The target is a CFEM domain-containing protein from Fusarium.

Target sequence: MKVSAFLSSVAVTLASIGSANAATPLCAITCFTAVMNHEAAKTCTEANMFLCMCKIKALTLAYRDCACSSCLTPQSKLDAIATGKDICNQYQAPVAWLPDTCPA

Starting minibinder: PEMARRGQRRFRRIQASTKPAREIFRDFFELLEDVARLIAALKAKGDLSADEELELRMLIELLQQIFQFMIDLDLAEYKKNN

A model of the two together, with the target as the first chain:
């Protein structure tokens, strides 16, 4: 039990650090839900809904536009766009064409 | 924090489901939307009590857990097909 309690404490700390590095702003999650309700999302397969966002430019742009209008701080806008790009990188479908910042 | 505990139970129930992946993903998406709506309502209220602040914190943590699980689920299905 003592060893398990120690490992649990360490695991929680490591998970928190990992979560902070991969943390998604709340507004970005809202934007993903809005994009998944977009008409163009009807062509997505269930197993690849996030991948569909990366491949369908209308969805990728809708996500960025939502992040730029819905996220309240400049930093959260940047973080939301970065989150979307990071997800796409994980699927080997990078969206390098998507600007890293919101329009002025 | 009754709403957060209810949401956590629903999350566990969906994880234990034997439905096809498409139906499980839809169930998670609906839960994600419901939790986001509860968070928005609490934030719009303002002047939260200590219990309501705890509720909000737990709901935000739950939202992030659901979102991460949906990404992991979708990635696992992608790797299976590639």
């Amino acid at each position: 039990m003592k060893v398990s309690a120690f490992l649990s404490s360490v695991a929680v700390t490591l998970a928190s650090i990992g979560s902070a590095n991969a943390a998604t702003p709340l507004c970005a999650i809202t934007c993903f839900t809005a994009v998944m309700n977009h008409e163009a999302a009807k062509t997505c397969t269930e197993a690849n809904m996030f991948l569909c966002m990366c491949k369908i430019k209308a969805l990728t742009l809708a996500y960025r536009d939502c992040a730029c209008s819905s996220c309240l701080t400049p930093q959260s806008k940047l973080d939301a766009i970065a989150t979307g790009k990071d997800i796409c990188n994980q699927y080997q479908a990078p969206v390098a064409w998507l600007p890293d910042t919101c329009p002025a | 924090p009754e709403m957060a505990r209810r949401g956590q139970r629903r999350f566990r129930r969906i994880q234990a489901s034997t439905k096809p992946a498409r139906e499980i993903f839809r169930d998670f998406f609906e839960l994600l939307e419901d939790v986001a709506r509860l968070i928005a309502a609490l934030k719009a209220k303002g002047d939260l009590s200590a219990d309501e602040e705890l509720e909000l914190r737990m709901l935000i943590e739950l939202l992030q857990q659901i979102f991460q699980f949906m990404i992991d689920l979708d990635l696992a299905e992608y790797k299976k097909n590639n």

All structures and binding effects here are inferred by computation, not observed in experiments.

## Mutant 1

The starting binder is the first template, the best design so far on which each mutant is built. It takes phenylalanine in place of Arg26, glutamate in place of Phe67 and glutamine in place of Glu77. Only Phe67 has steady contacts, with target Thr24, Ile29, Phe32, Phe50 and Ile87.

Flag on these mutations: possible large affinity loss. No reliable pose emerges, plausibly because a charge lands in a mostly hydrophobic patch.

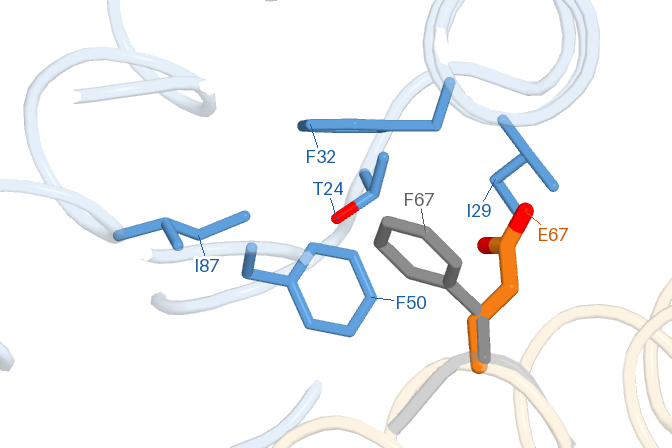
Glutamate (orange) in place of Phe67 (gray), overlaid on the template's pose, with target Thr24, Ile29, Phe32, Phe50 and Ile87 (blue). Dashes in these pictures mark polar contacts in a single prediction; a bond that most other predictions lack is treated as absent in the text.

## Mutant 2

Tyrosine goes in place of Phe25, a helix 2 residue resting on target Met49 and Phe50. Valine goes in place of Tyr78, which reaches from helix 3 to target Leu51 and Tyr91 and hydrogen-bonds to the latter's backbone.

The binder bearing both is predicted to stick to the target worse than the template. Its placement is uncertain; either the added hydroxyl or the lost ring could be responsible.

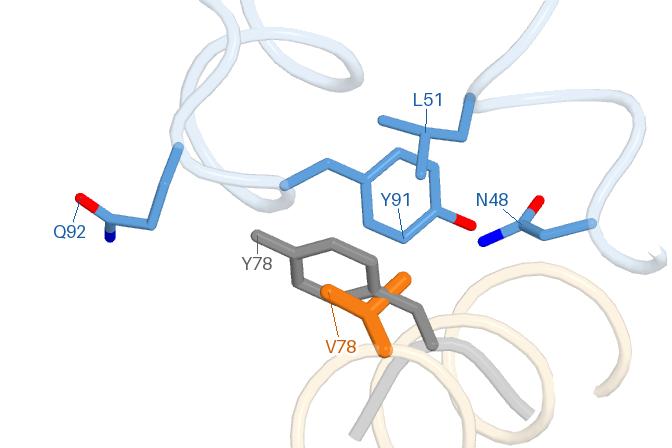
Valine in place of Tyr78, with target Asn48, Leu51, Tyr91 and Gln92.

## Mutant 3

Binder helix 3 takes proline in place of Leu63, which contacts target Ile29, and glycine in place of Leu75, which lies against target Gln90 and Tyr91.

Note on this pair: predicted binding goes down sharply. The model finds no dependable pose. Proline and glycine both tend to destabilize helices, so the binder's fold may suffer.

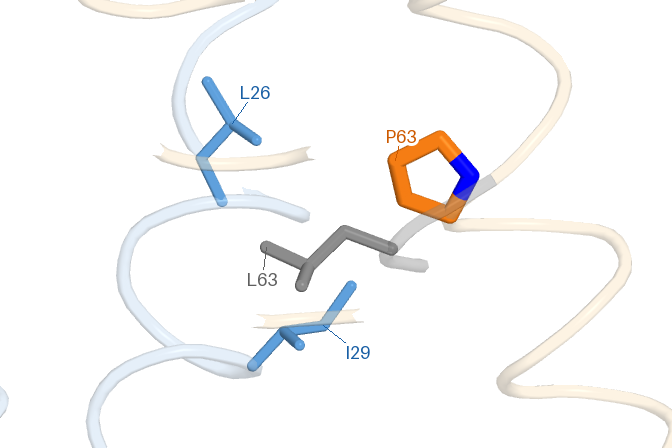
Proline in place of Leu63, with target Leu26 and Ile29.

## Mutant 4

Threonine goes in place of Phe29, which meets target Thr33 and Met36 from helix 2, and methionine in place of Phe67, which sits among target Ile29, Phe32 and Phe50.

Flag on these two mutations: possible affinity loss. The complex cannot be placed with confidence. Removing two aromatic rings probably costs hydrophobic packing, though their shares are unknown.

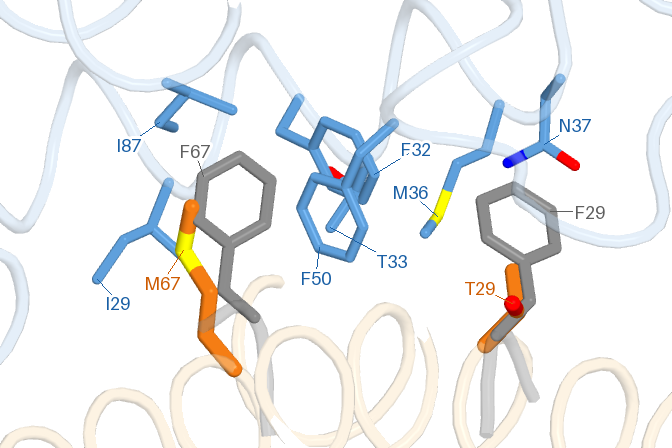
Methionine in place of Phe67 and threonine in place of Phe29, with target residues including Ile29, Thr33, Met36 and Phe50.

## Mutant 5

The binder takes lysine in place of Arg22, valine in place of Leu73 and glutamate in place of Asp74. Arg22 grazes target Glu46, and Leu73 has no steady partner. Asp74 contacts target Asn48, Phe50 and Tyr91, hydrogen-bonding to Tyr91 and the backbone of Met49 and Phe50.

The binder bearing all three is predicted to stick better than the template, and replaces it. In a shifted pose, Lys22 meets target Ala47 and Val73 meets target Phe6, while binder Phe29 and Gln68 reach target Phe32 and Asn21, respectively. Glu74 keeps the aspartate's packing without its hydrogen bonds, so the gain may come from the wider contact elsewhere.

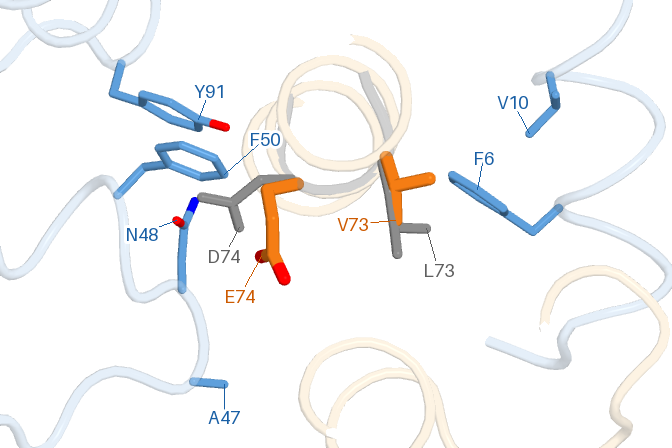
Glutamate in place of Asp74 and valine in place of Leu73, the old binder overlaid on the new pose, with target residues including Phe6, Asn48, Phe50 and Tyr91.

## Mutant 6

Valine goes in place of Gln15, threonine in place of Glu33 and methionine in place of Phe67. Gln15 brushes target Leu7, Glu33 hydrogen-bonds to target Asn37, and Phe67 fills the patch around target Phe32.

Note on this trio: computed binding falls steeply. No trustworthy pose results. Both mutants with methionine at binder position 67 fare poorly, but the loss of Glu33 may also matter here.

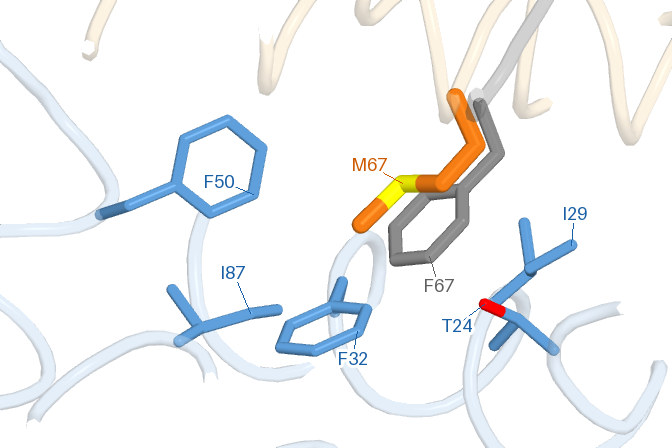
Methionine in place of Phe67, with target Thr24, Ile29, Phe32, Phe50 and Ile87.

## Mutant 7

Tyrosine goes in place of Glu33, the partner of target Asn37, and methionine in place of Lys80, which has no lasting target contact.

Flag on this pair: possible affinity loss. The pose is unresolved. Position 33 is the likelier cause, since a bulky ring may not reproduce the carboxylate's hydrogen bond.

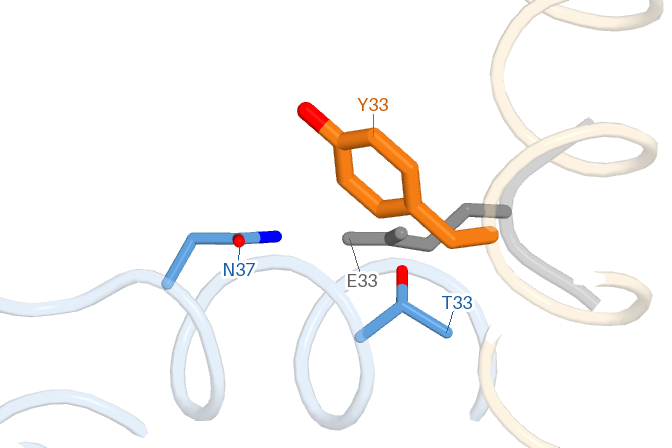
Tyrosine in place of Glu33, with target Thr33 and Asn37.

## Mutant 8

The mutations are tryptophan in place of Phe29, serine in place of Ile60 and arginine in place of Glu74. Phe29 touches target Phe32, Thr33 and Met36; Ile60 touches target Leu26; Glu74 touches target Asn48, Phe50 and Tyr91.

The binder bearing these is expected to hold the target less well than the template. Trp29 adds target Phe50, but binder Phe25 loses target Met49. Ser60 stays on target Leu26, and Arg74 trades target Tyr91 for Ala47, bonding to its backbone. Crowding by tryptophan, or serine's poor match to a leucine, may outweigh the additions.

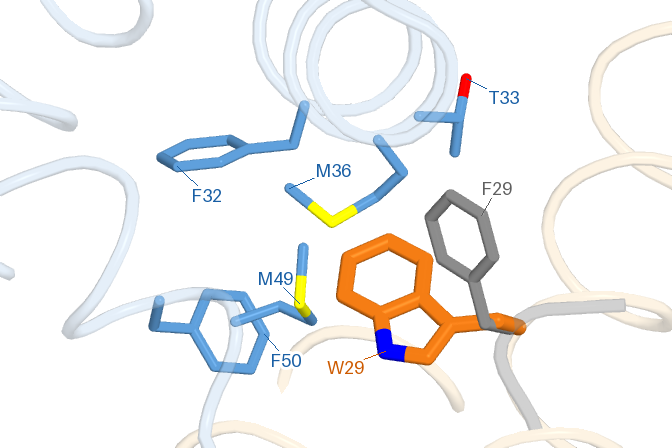
Tryptophan in place of Phe29, with target Phe32, Thr33, Met36, Met49 and Phe50.

## Mutant 9

Helix 3 takes alanine in place of Leu63, which leans on target Leu26 and Ile29, and aspartate in place of Glu77, which lacks a steady contact.

Note on these mutations: predicted binding goes up greatly, and this mutant becomes the template. Ala63 only skims target Ile29, Asp77 remains free, and binder Phe29 gains target Met49. The contacts hardly explain so large a gain. A small, helix-favoring alanine may let the surfaces settle together, but neither mutation is tested alone.

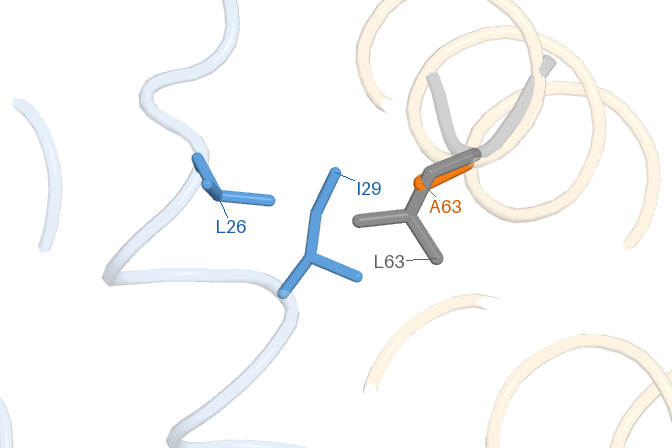
Alanine in place of Leu63, with target Leu26 and Ile29.

## Mutant 10

Tryptophan goes in place of Leu75, which lies against target Gln90 and Tyr91 and bonds to that tyrosine through its own backbone.

Flag on Trp75: possible affinity loss. Those contacts persist, but binder Phe29 loses target Met49 and binder Glu74 loses target Asn48. The larger ring seems to disturb the fit without finding new partners.

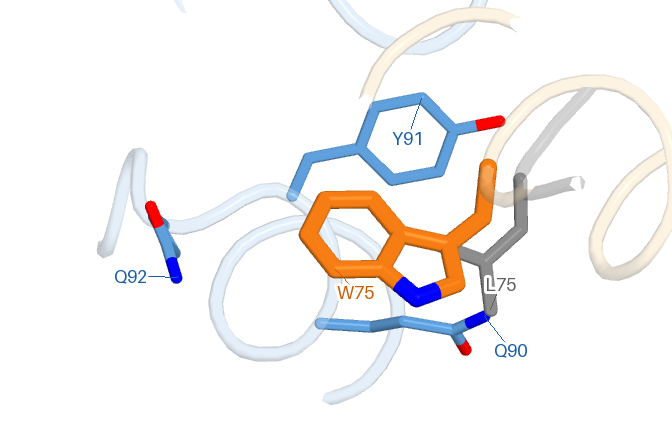
Tryptophan in place of Leu75, with target Gln90, Tyr91 and Gln92.

## Mutant 11

Arginine goes in place of Glu33, which touches target Thr33 and hydrogen-bonds to target Asn37.

The binder bearing Arg33 is predicted to stick far worse than the template. The hydrogen bond disappears, arginine only grazes target Thr33, and binder Tyr78 loses target Leu51. This single mutation suggests that the asparagine's amide needs an acceptor here, which arginine's side chain cannot supply.

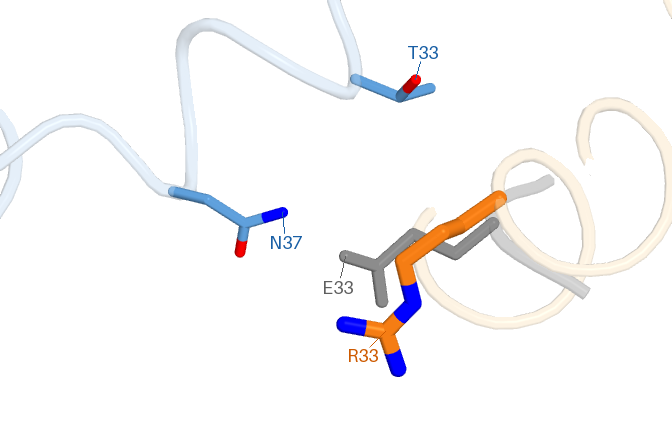
Arginine in place of Glu33, with target Thr33 and Asn37.

## Mutant 12

Lysine goes in place of Phe29, which covers target Phe32, Thr33, Met36 and Met49, and glutamate in place of Asp77, which has no steady partner.

Note on this pair: modelled binding goes down. Lys29 keeps target Met36 and bonds to target Asn37, while the pose moves and binder Ile71 loses its backbone bond to target Tyr91. The new polar contact probably cannot repay the lost aromatic packing.

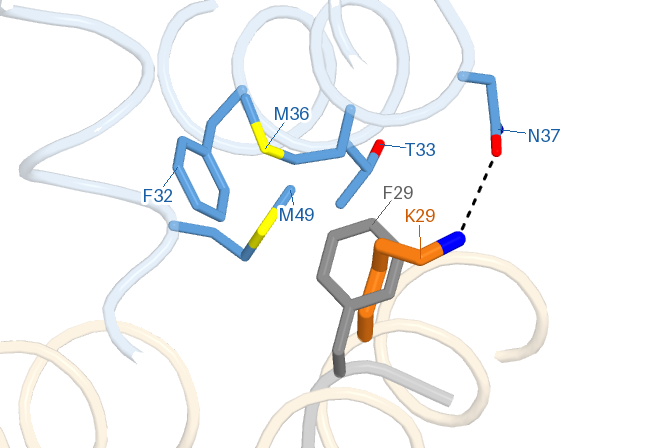
Lysine in place of Phe29, with target Phe32, Thr33, Met36, Asn37 and Met49.

## Mutant 13

Valine goes in place of Ile71, which contacts target Phe50 and Ile87 and bonds through its backbone to target Tyr91. Aspartate goes in place of Glu74, which now touches target Asn48 and Tyr91.

Flag on both mutations: possible affinity gain, making this the template. Val71 retains only target Phe50, while Asp74 hydrogen-bonds to target Asn48 and Tyr91 and touches Phe50. The pose shifts, bringing binder Phe25 and Met70 onto target Met36 as binder Phe29 and Glu33 shed some packing. Shorter side chains may seat the carboxylate better against the target's loop.

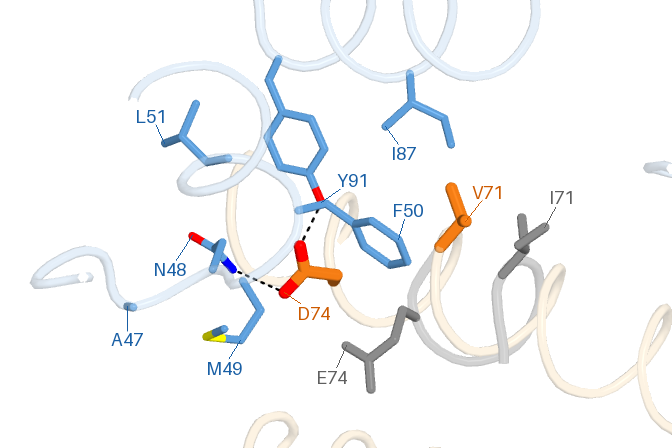
Aspartate in place of Glu74 and valine in place of Ile71, with target residues including Asn48, Phe50, Ile87 and Tyr91.

## Mutant 14

Glutamine goes in place of Asp74 and glutamate in place of Asp77. Both aspartates now hydrogen-bond to target Asn48, and Asp74 also to target Tyr91.

The binder bearing this pair is computed to stick much worse than the template. Gln74 touches target Asn48, Phe50 and Tyr91 without hydrogen bonds, and Glu77 has no steady contact. The pose changes, taking binder Phe25 and Met70 off target Met36, though Val71 gains target Ile87 and Tyr91. The longer side chains probably overshoot their partners in this template.

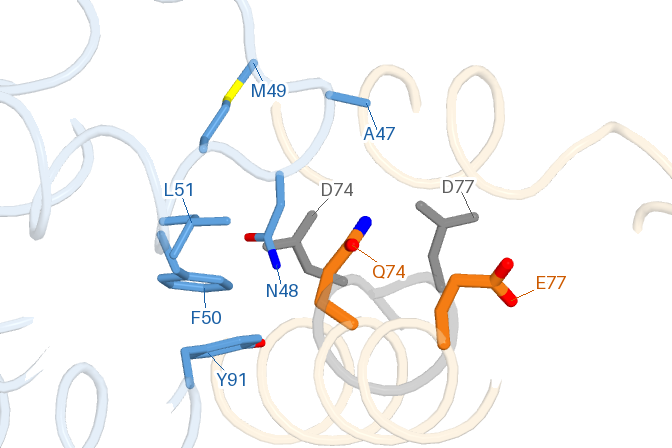
Glutamine in place of Asp74 and glutamate in place of Asp77, with target residues including Asn48, Phe50 and Tyr91.

## Mutant 15

Leucine goes in place of Phe67, in the patch around target Phe32, and phenylalanine in place of Asp74, the partner of target Asn48 and Tyr91.

Note on these mutations: predicted binding drops heavily. In an altered pose, Leu67 touches only target Ile17 and Thr24, and Phe74 only target Asn48. Helix 2 rearranges its contacts, and binder Glu33 loses target Asn37. Giving up a hydrophobic anchor and a polar one together likely unseats the binder.

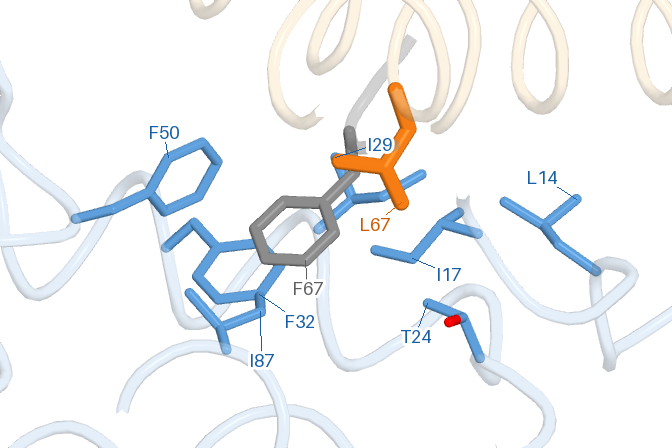
Leucine in place of Phe67, with target residues including Ile17, Thr24, Phe32 and Phe50.

## Mutant 16

Alanine goes in place of Phe28, a helix 2 residue with no steady target contact.

Flag on Ala28: possible affinity gain, and the mutation is carried forward. The alanine makes no steady contact either, while binder Val71 gains target Ile87 and binder Lys22 leaves target Ala47. The effect appears indirect, perhaps through how the binder's helices fit together.

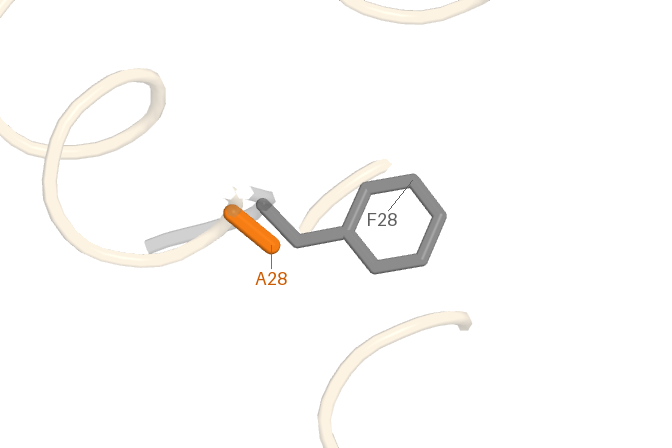
Alanine in place of Phe28, with no target residue close enough to draw.

## Mutant 17

Valine goes in place of Tyr78, which rests on target Asn48, Leu51 and Tyr91.

The binder bearing Val78 is predicted to stick far worse than the template. Valine keeps the same neighbors, and binder Asp77 loses its bond to target Asn48 while other contacts form nearby. These exchanges do not account for the size of the loss; valine probably covers less surface than the ring and suits a helix less well.

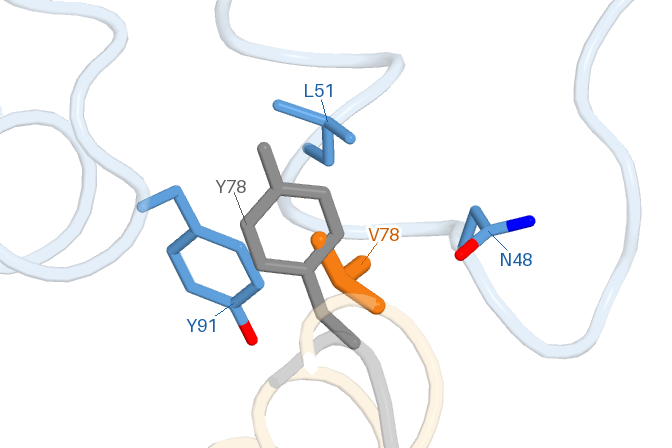
Valine in place of Tyr78, with target Asn48, Leu51 and Tyr91.

## Mutant 18

A binder loop takes arginine in place of Asp47, and helix 3 takes glutamate in place of Asp51 and aspartate in place of Glu55. None of the three has a steady target contact.

Note on this trio: predicted binding stays about where it is, and the template is kept. The new residues also stay clear of the target, which likely explains why even a charge reversal is tolerated.

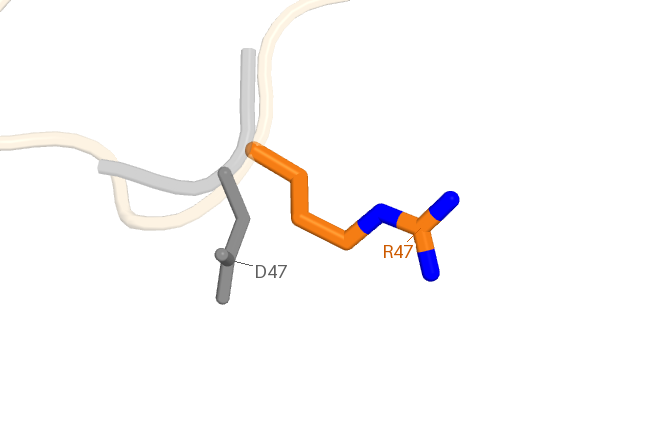
Arginine in place of Asp47, with no target residue near enough to show.

## The best design

Mutant 16 ranks highest, with predicted binding far better than the start. It carries Lys22, Ala28, Ala63, Val71, Val73 and Asp77, with position 74 back at aspartate.

Final sequence: PEMARRGQRRFRRIQASTKPAKEIFRDAFELLEDVARLIAALKAKGDLSADEELELRMLIELAQQIFQFMVDVDLADYKKNN

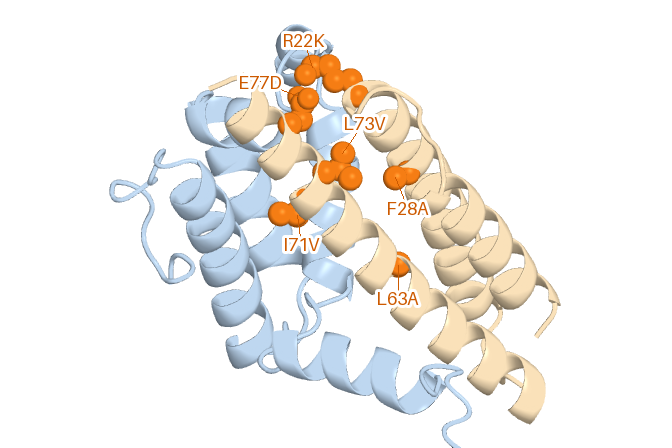
The final complex, target pale blue and binder pale orange, with side chains that differ from the start as orange spheres.

## What this target wants

The predictions favor a hydrophobic face on binder helices 2 and 3. Phe67 sits among target Thr24, Ile29, Phe32, Phe50 and Ile87. Binder Phe25 and Phe29 together cover target Thr33, Met36, Met49 and Phe50, with aliphatic support from binder Leu32, Ile39, Ile60 and Val71. Near target Tyr91, single mutations favor leucine over tryptophan at binder position 75 and tyrosine over valine at 78.

They also favor well-placed carboxylates: Glu33 for target Asn37, Asp74 for target Tyr91 and the backbone of Met49 and Phe50, and Asp77 for target Asn48. Alanine is favored at binder position 28 and possibly 63. The evidence for positions 25, 29, 60, 63, 67, 71, 74 and 77 comes from combined mutations, so those preferences are less certain.

The predictions argue against arginine at binder position 33, replacing the interface's aromatic residues, lengthening both aspartates once they engage the target, and putting proline or glycine into helix 3.